Client: A histidine from the family's signature motif stands out at this site. The target is a HIT domain-containing protein from a Nanoarchaeota archaeon.

Target sequence: MNDCIFCKIVKGEIPSPNKIYEDREVLGLLDIEPVNKGHVIVIPKKHSEDILHTDDELLKYTILVVKKLAKTIQKAVKASGVNININNGKDAGQVIFHPHIHIIPRFANDDLKLWKGKRYNEGEMEELTDKIKTCTLTT

Starting minibinder: GREQRRRDREEAYEKARELAALLADFLARKKRMSKKERKRVREELRRQLDGFEEAIEEVRKHPGEPNLVQEGGLLASYVLLVIEADAAQ

Co-folded model of the target and the binder:
């Protein structure tokens, strides 16, 4: 019933020779097919669907671990920058439904492609700004 | 166009779900399987892994999908890791 690969890694049912960090709450794994050298995923051990459903105190702790690991990794691989990204939901590309945060070292001329931006139609940005403010403030 | 992108995404997710389920079943039962039985299941895992990777390659052709390709790599790499670790037994 629970098909979560990351839960199985946390339980030791899947080997993790690529483990670079572990404490009671969080696991850090070197990505096996990295975007760039030193690509790591940081995984809170407690299962939920994604970061949006992660317990607040666990999320607070996890992001501090991410910060510390990102600095260590950047130094270790001599990266000039770091991307930290989270994909939440099927349409954002999430495939394993367990929270995980990517730490991706960046290098000059590494040729990674980014999304192409779009433009708002006239008045659309102002309207959306107001809509978001109204939804957020009316609970 | 957009309809093909949606179909390619859905195909990838269907295969991902099937692959994850087979991996989970394998891990739950492998200690009670014979060497021959584990080899047969590993071969099925490889076949499903190949099908999943083909689906991801179709998604990669669309310019707006780098996150799904990246996330698909996580699943694929752990399936391969399990296959190789079990074969080395």
């Amino acid at each position: 019933m629970n098909d979560c690969i990351f839960c199985k890694i946390v339980k030791g049912e899947i080997p993790s020779p690529n483990k670079i960090y572990e404490d009671r709450e969080v696991l850090g794994l070197l990505d096996i097919e990295p975007v760039n050298k030193g690509h790591v995923i940081v995984i809170p051990k407690k299962h939920s669907e994604d970061i949006l459903h992660t317990d607040d105190e666990l999320l607070k702790y996890t992001i501090l671990v991410v910060k510390k690991l990102a600095k260590t990794i950047q130094k270790a691989v001599k990266a000039s920058g770091v991307n930290i990204n989270i994909n939440n939901g099927k349409d954002a590309g999430q495939v394993i439904f367990h929270p995980h945060i990517h730490i991706i070292p960046r290098f000059a001329n590494d040729d990674l492609k980014l999304w192409k931006g779009k433009r708002y139609n006239e008045g659309e940005m102002e309207e959306l700004t107001d809509k978001i403010k109204t939804c957020t403030l009316t609970t | 166009g957009r309809e093909q992108r949606r179909r390619d995404r859905e195909e990838a997710y269907e295969k991902a779900r099937e692959l994850a389920a087979l991996l989970a079943d394998f891990l739950a039962r492998k200690k009670r399987m014979s060497k021959k039985e584990r080899k047969r299941v590993r071969e099925e895992l490889r076949r499903q892994l190949d099908g999943f990777e083909e689906a991801i390659e179709e998604v990669r052709k669309h310019p707006g999908e780098p996150n799904l390709v990246q996330e698909g790599g996580l699943l694929a790499s752990y399936v391969l890791l399990v296959i190789e670790a079990d074969a080395a037994q």

Consultant: That is the target's His100. Every structure and outcome here is computed, and none is confirmed by experiment. Swaps are always in the binder, and the residues they touch are the target's. Each step is compared with the incumbent, the best design so far.

Client: Take Leu23Val, in helix 1, where leucine rests on Ile5.

Consultant: It ranks better and becomes the incumbent. Valine keeps Ile5, while binder Leu74 gains Phe6 and Ile96. The shorter side chain may let the helices settle more snugly.

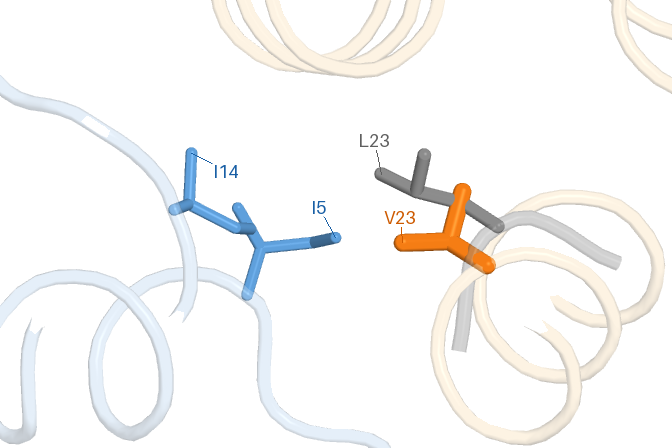
Leu23Val near Ile5 and Ile14, with the old side chain gray, the new one orange and target residues blue. Each close-up shows one of several predicted models, with close polar atoms joined by dashes; the text goes by what most predictions agree on, which may be fewer bonds.

Client: And Glu71Asp, in helix 3? Glutamate hydrogen-bonds to Asn87, His100 and His102.

Consultant: The ranking is about level, so glutamate stays. Aspartate holds His100 and trades the other two bonds for the backbone of Val95 and Ile96, which probably compensates.

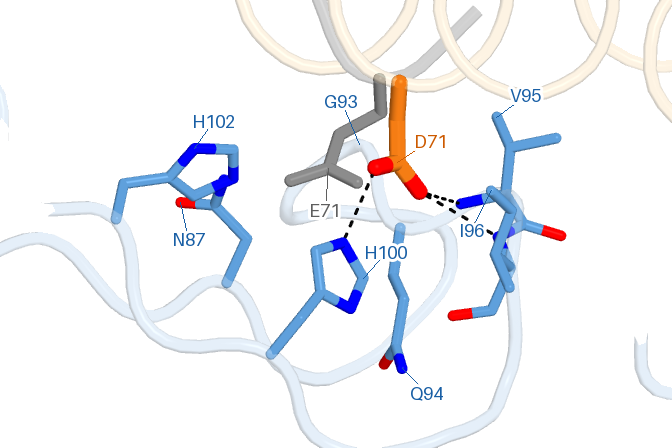
Glu71Asp with target Asn87, Val95, Ile96, His100 and His102.

Client: What about Val23Leu, Asn67Gln and Leu81Tyr together? Val23 touches Ile5, Asn67 bonds to Asn87 and meets Trp115, and Leu81 lies on Pro15 and Pro17.

Consultant: Predicted binding is weaker. Gln67 moves its hydrogen bond to Trp115, and Tyr81 adds Ile14. Undoing the helpful valine may contribute, but the effects are mixed together.

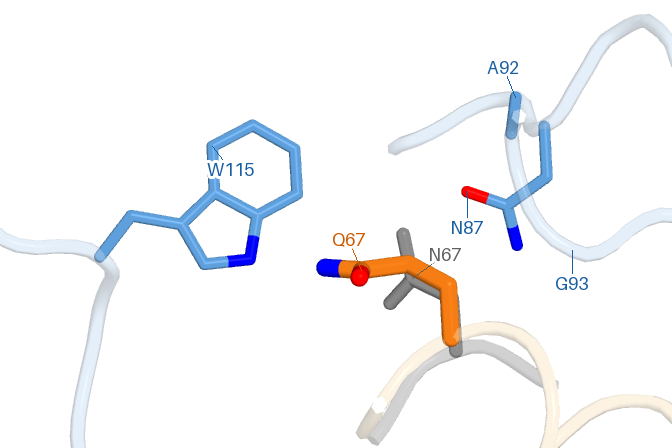
Asn67Gln beside target Asn87 and Trp115.

Client: How about Tyr13Gln, Leu75Lys and Ser77Phe? Tyr13 bonds to the backbone of Lys90 and Gln94, Leu75 nestles among Ile5, Val95 and Ile96, and Ser77 meets Ile32 and Glu33.

Consultant: That ranks far worse, with no reliable placement of the binder. Losing the ring, burying a charge or crowding the surface could each be responsible.

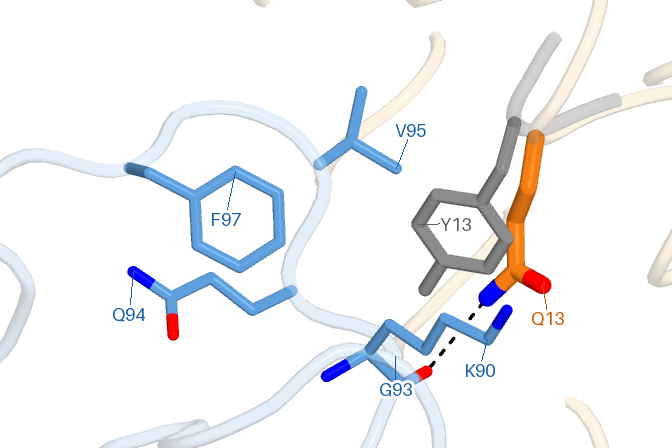
Tyr13Gln with target Lys90, Gln94 and Val95.

Client: Tyr78Leu? This helix 3 tyrosine covers Ile5, Ile9 and Ile32 and bonds to Asn18.

Consultant: There is little change, and tyrosine remains. Leucine gives up Asn18 and Ile32 but finds Phe6, suggesting that hydrophobic coverage matters more than the hydroxyl.

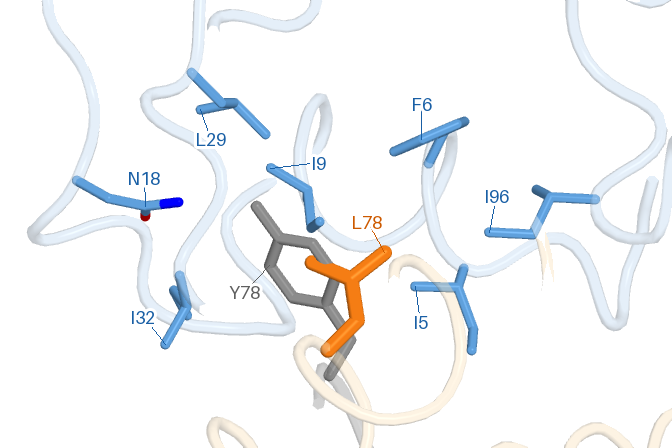
Tyr78Leu among target Ile5, Phe6, Ile9, Asn18 and Ile32.

Client: Leu68 in helix 3 leans on Gly93. What does Leu68Met do?

Consultant: It roughly ties, so the incumbent stands. Methionine makes the same contact, and either nonpolar chain apparently covers the exposed glycine.

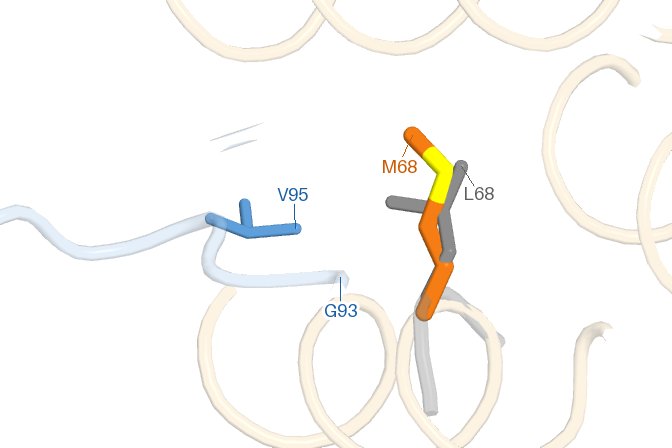
Leu68Met beside target Gly93 and Val95.

Client: Consider Ala16Val with Ala24Val, in helix 1. Ala16 grazes Val95, and Ala24 touches Asp3.

Consultant: The pair ranks worse. The valines pack on those same partners, but binder Leu75 loses Ile5 and Ile96. The added bulk may prop the surfaces apart.

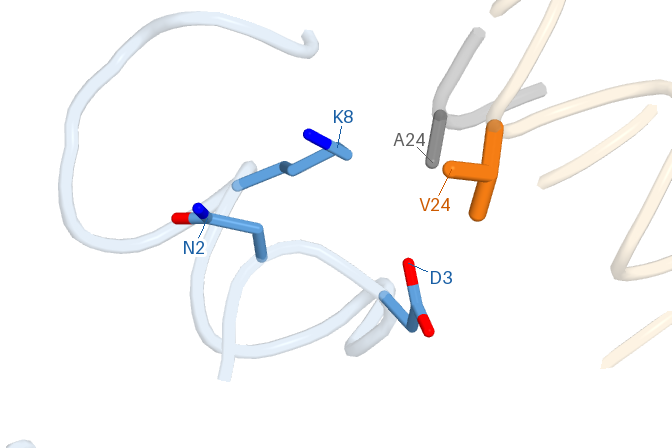
Ala24Val near target Asn2, Asp3 and Lys8.

Client: What of Ala16Phe, Gly72Tyr and Leu75Met? The first two positions only brush Val95, while Leu75 sits against Ile5, Val95 and Ile96.

Consultant: Predicted binding is far weaker, and no convincing complex emerges. Two new rings beside Val95 plausibly overfill the space, though no swap is isolated.

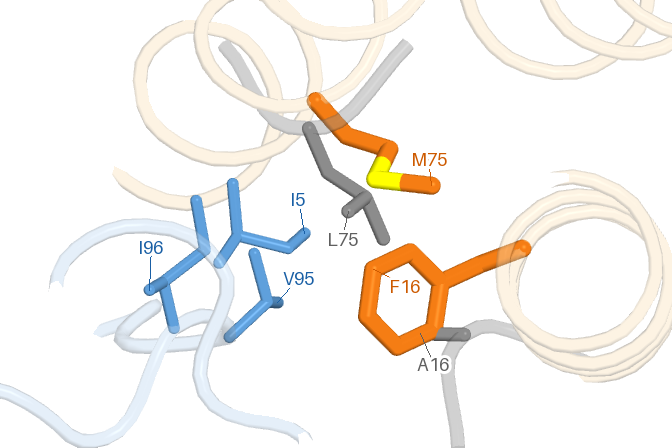
Leu75Met and Ala16Phe with target Ile5, Val95 and Ile96.

Client: Ala20Lys, in helix 1? The alanine hardly reaches Asp3.

Consultant: This ranks better and is carried forward. Lysine hydrogen-bonds to the Val95 backbone, so its long, slender chain seems to supply a link that alanine cannot.

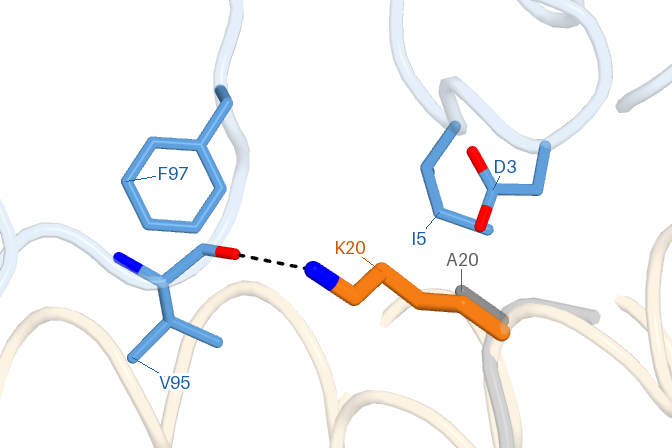
Ala20Lys with target Asp3, Ile5, Val95 and Phe97.

Client: Then Tyr13Lys. The tyrosine now bonds to the backbone of Lys90, Gly93 and Gln94, and packs against Lys90, Gln94 and Val95.

Consultant: The design ranks far worse. Lysine offers only a salt bridge to Asp91, and binder Arg9 loses its own. Tyrosine's ring and backbone bonds probably anchor this stretch.

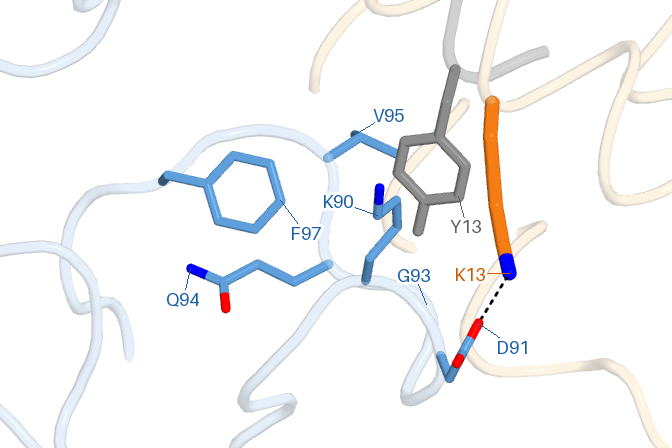
Tyr13Lys with target Lys90, Asp91, Gln94 and Val95.

Client: Arg9Lys plus Leu74Ile? Arg9, in helix 1, pairs with Asp91 and bonds to the Lys90 backbone. Leu74, in helix 3, touches Phe6, Ile41 and Ile96.

Consultant: Predicted binding is stronger, and both join the incumbent. Lys9 keeps just the salt bridge, Ile74 keeps Phe6 and Ile96, and binder Ser77 gains a bond to Glu33. These contacts don't clearly explain the gain or assign the credit.

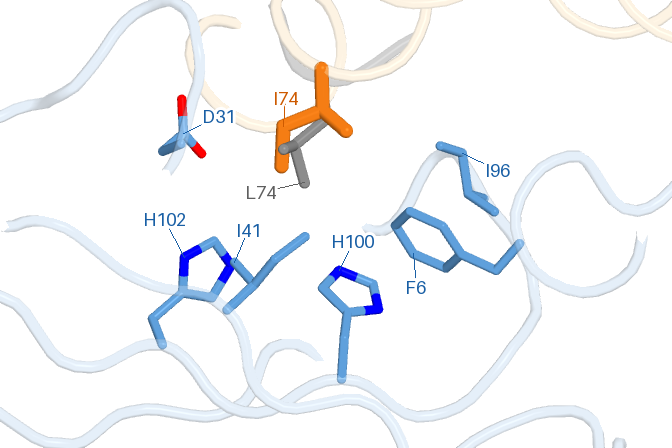
Leu74Ile among target Phe6, Ile41 and Ile96.

Client: With isoleucine on Phe6 and Ile96, how does Ile74Pro fare?

Consultant: It ranks far worse. Proline leaves both for Asp31 and Ile41, and binder Lys9 loses its salt bridge. Lacking a backbone hydrogen to donate, proline probably also distorts helix 3.

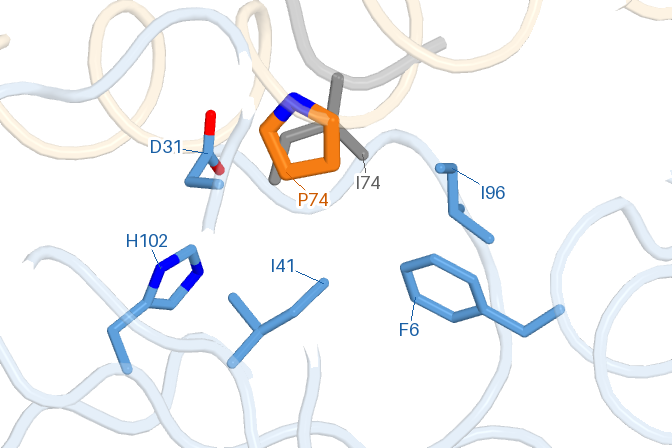
Ile74Pro with target Phe6, Asp31, Ile41 and Ile96.

Client: And Ile74Tyr, starting from those same two contacts?

Consultant: Predicted binding is much weaker, despite new hydrogen bonds to Asp31, His39 and His102. Like proline, tyrosine abandons Phe6 and Ile96, so the pocket seems to prefer a compact aliphatic chain.

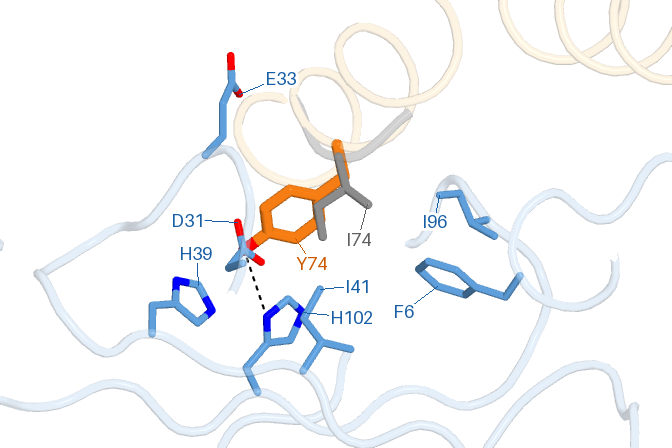
Ile74Tyr with target Phe6, Asp31, His39, Ile96 and His102.

Client: Leu68Gln replaces the leucine on Gly93. What happens?

Consultant: It ranks worse. Glutamine only skims Gly93 and Val95. Since methionine is tolerated, the likely cost is lost nonpolar packing.

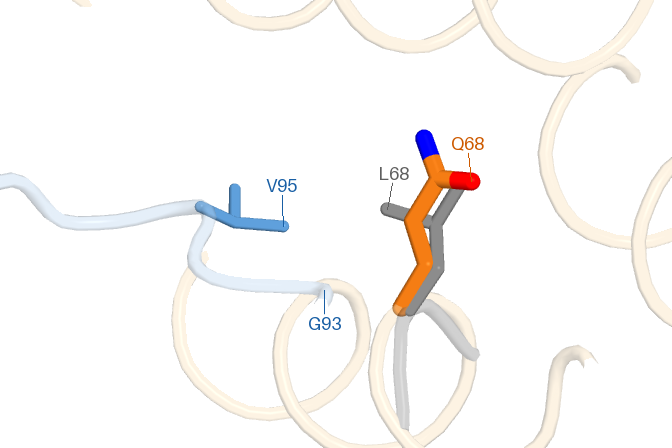
Leu68Gln beside target Gly93 and Val95.

Client: What about Ser34Thr, Pro66Glu and Leu81Ile? Ser34 is in a loop with no lasting target contact. In helix 3, Pro66 grazes Trp115, and Leu81 now only brushes Pro15, Pro17 and Ile32.

Consultant: Together they rank better, and all three are kept. Ile81 settles on Pro15 and binder Ile74 picks up Ile41, while Thr34 and Glu66 have no regular partner. Tighter packing may help, but no single swap can claim it.

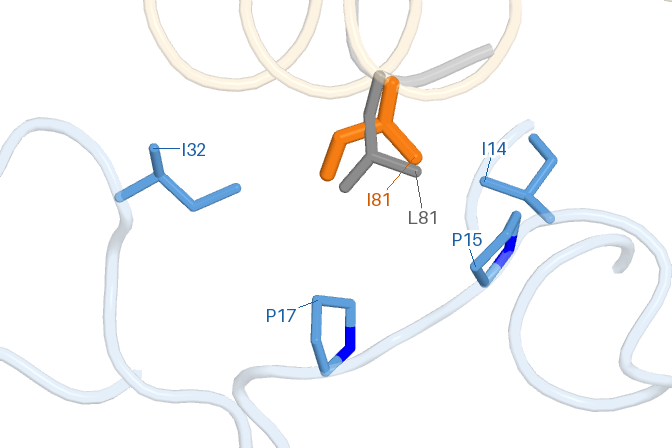
Leu81Ile with target Ile14, Pro15, Pro17 and Ile32.

Client: Ala21Tyr, at a helix 1 position with no consistent target contact?

Consultant: Predicted binding is essentially unchanged, so alanine stays. Tyrosine reaches Met1, but a chain end is probably too mobile to offer much.

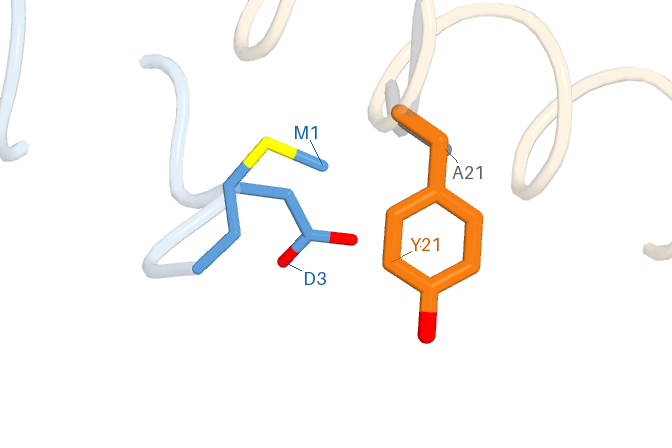
Ala21Tyr near target Met1 and Asp3.

Client: Glu71Phe? The glutamate still bonds to Asn87, His100 and His102.

Consultant: That ranks far worse, and the binder's position becomes uncertain. Phenylalanine is bulky and cannot form the hydrogen bonds that either acid provides, which likely explains it.

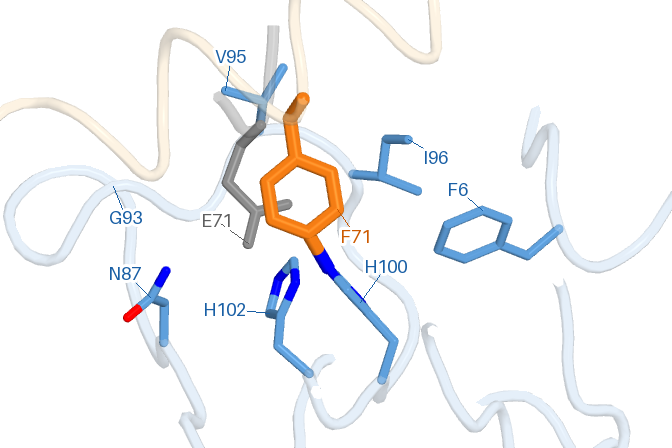
Glu71Phe with target Asn87, His100 and His102.

Client: Take Glu65Asn, Asn67Gln and Glu71Asp. Glu65 is a loop residue without a stable partner, Asn67 bonds to Asn87, and Glu71 holds Asn87 and both histidines.

Consultant: They rank about the same and are not adopted. Asn65 stays unengaged, Gln67 packs on Asn87 and Trp115, and Asp71 again bonds to His100 and the Val95 and Ile96 backbone. Gains and losses seem to balance.

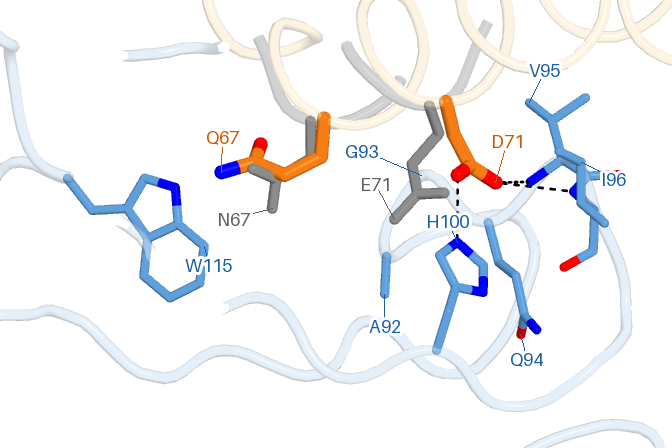
Glu71Asp and Asn67Gln with target Val95, Ile96, His100 and Trp115.

Client: Which design comes out on top?

Consultant: The one carrying Arg9Lys, Ala20Lys, Leu23Val, Ser34Thr, Pro66Glu, Leu74Ile and Leu81Ile. It ranks far better than the start, with a confidently predicted interface.

Final sequence: GREQRRRDKEEAYEKARELKALVADFLARKKRMTKKERKRVREELRRQLDGFEEAIEEVRKHPGEENLVQEGGILASYVLIVIEADAAQ

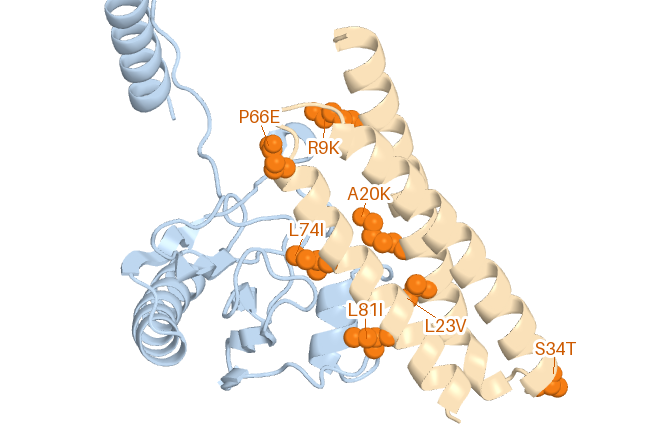
The final complex, with the target pale blue, the binder pale orange and side chains that differ from the start as orange spheres.

Client: So what does this target want from a binder?

Consultant: The predictions favor an acid at binder position 71, facing target His100, and tyrosine at 13, against the loop from Lys90 to Val95. They favor lysine at 20 to reach the Val95 backbone, and the best design keeps a positive charge at 9 beside Asp91.

Around these polar anchors, they favor nonpolar packing: valine at 23 on Ile5, leucine or methionine at 68 on Gly93, a compact aliphatic chain at 74 on Phe6 and Ile96, and tyrosine or leucine at 78. Leucine at 75 and isoleucine at 81 complete that surface, though neither is examined alone.

They disfavor lysine at 13, glutamine at 68, phenylalanine at 71, and proline or tyrosine at 74. Extra bulk at 16, 24 and 72 also looks risky, on the evidence of combined swaps only.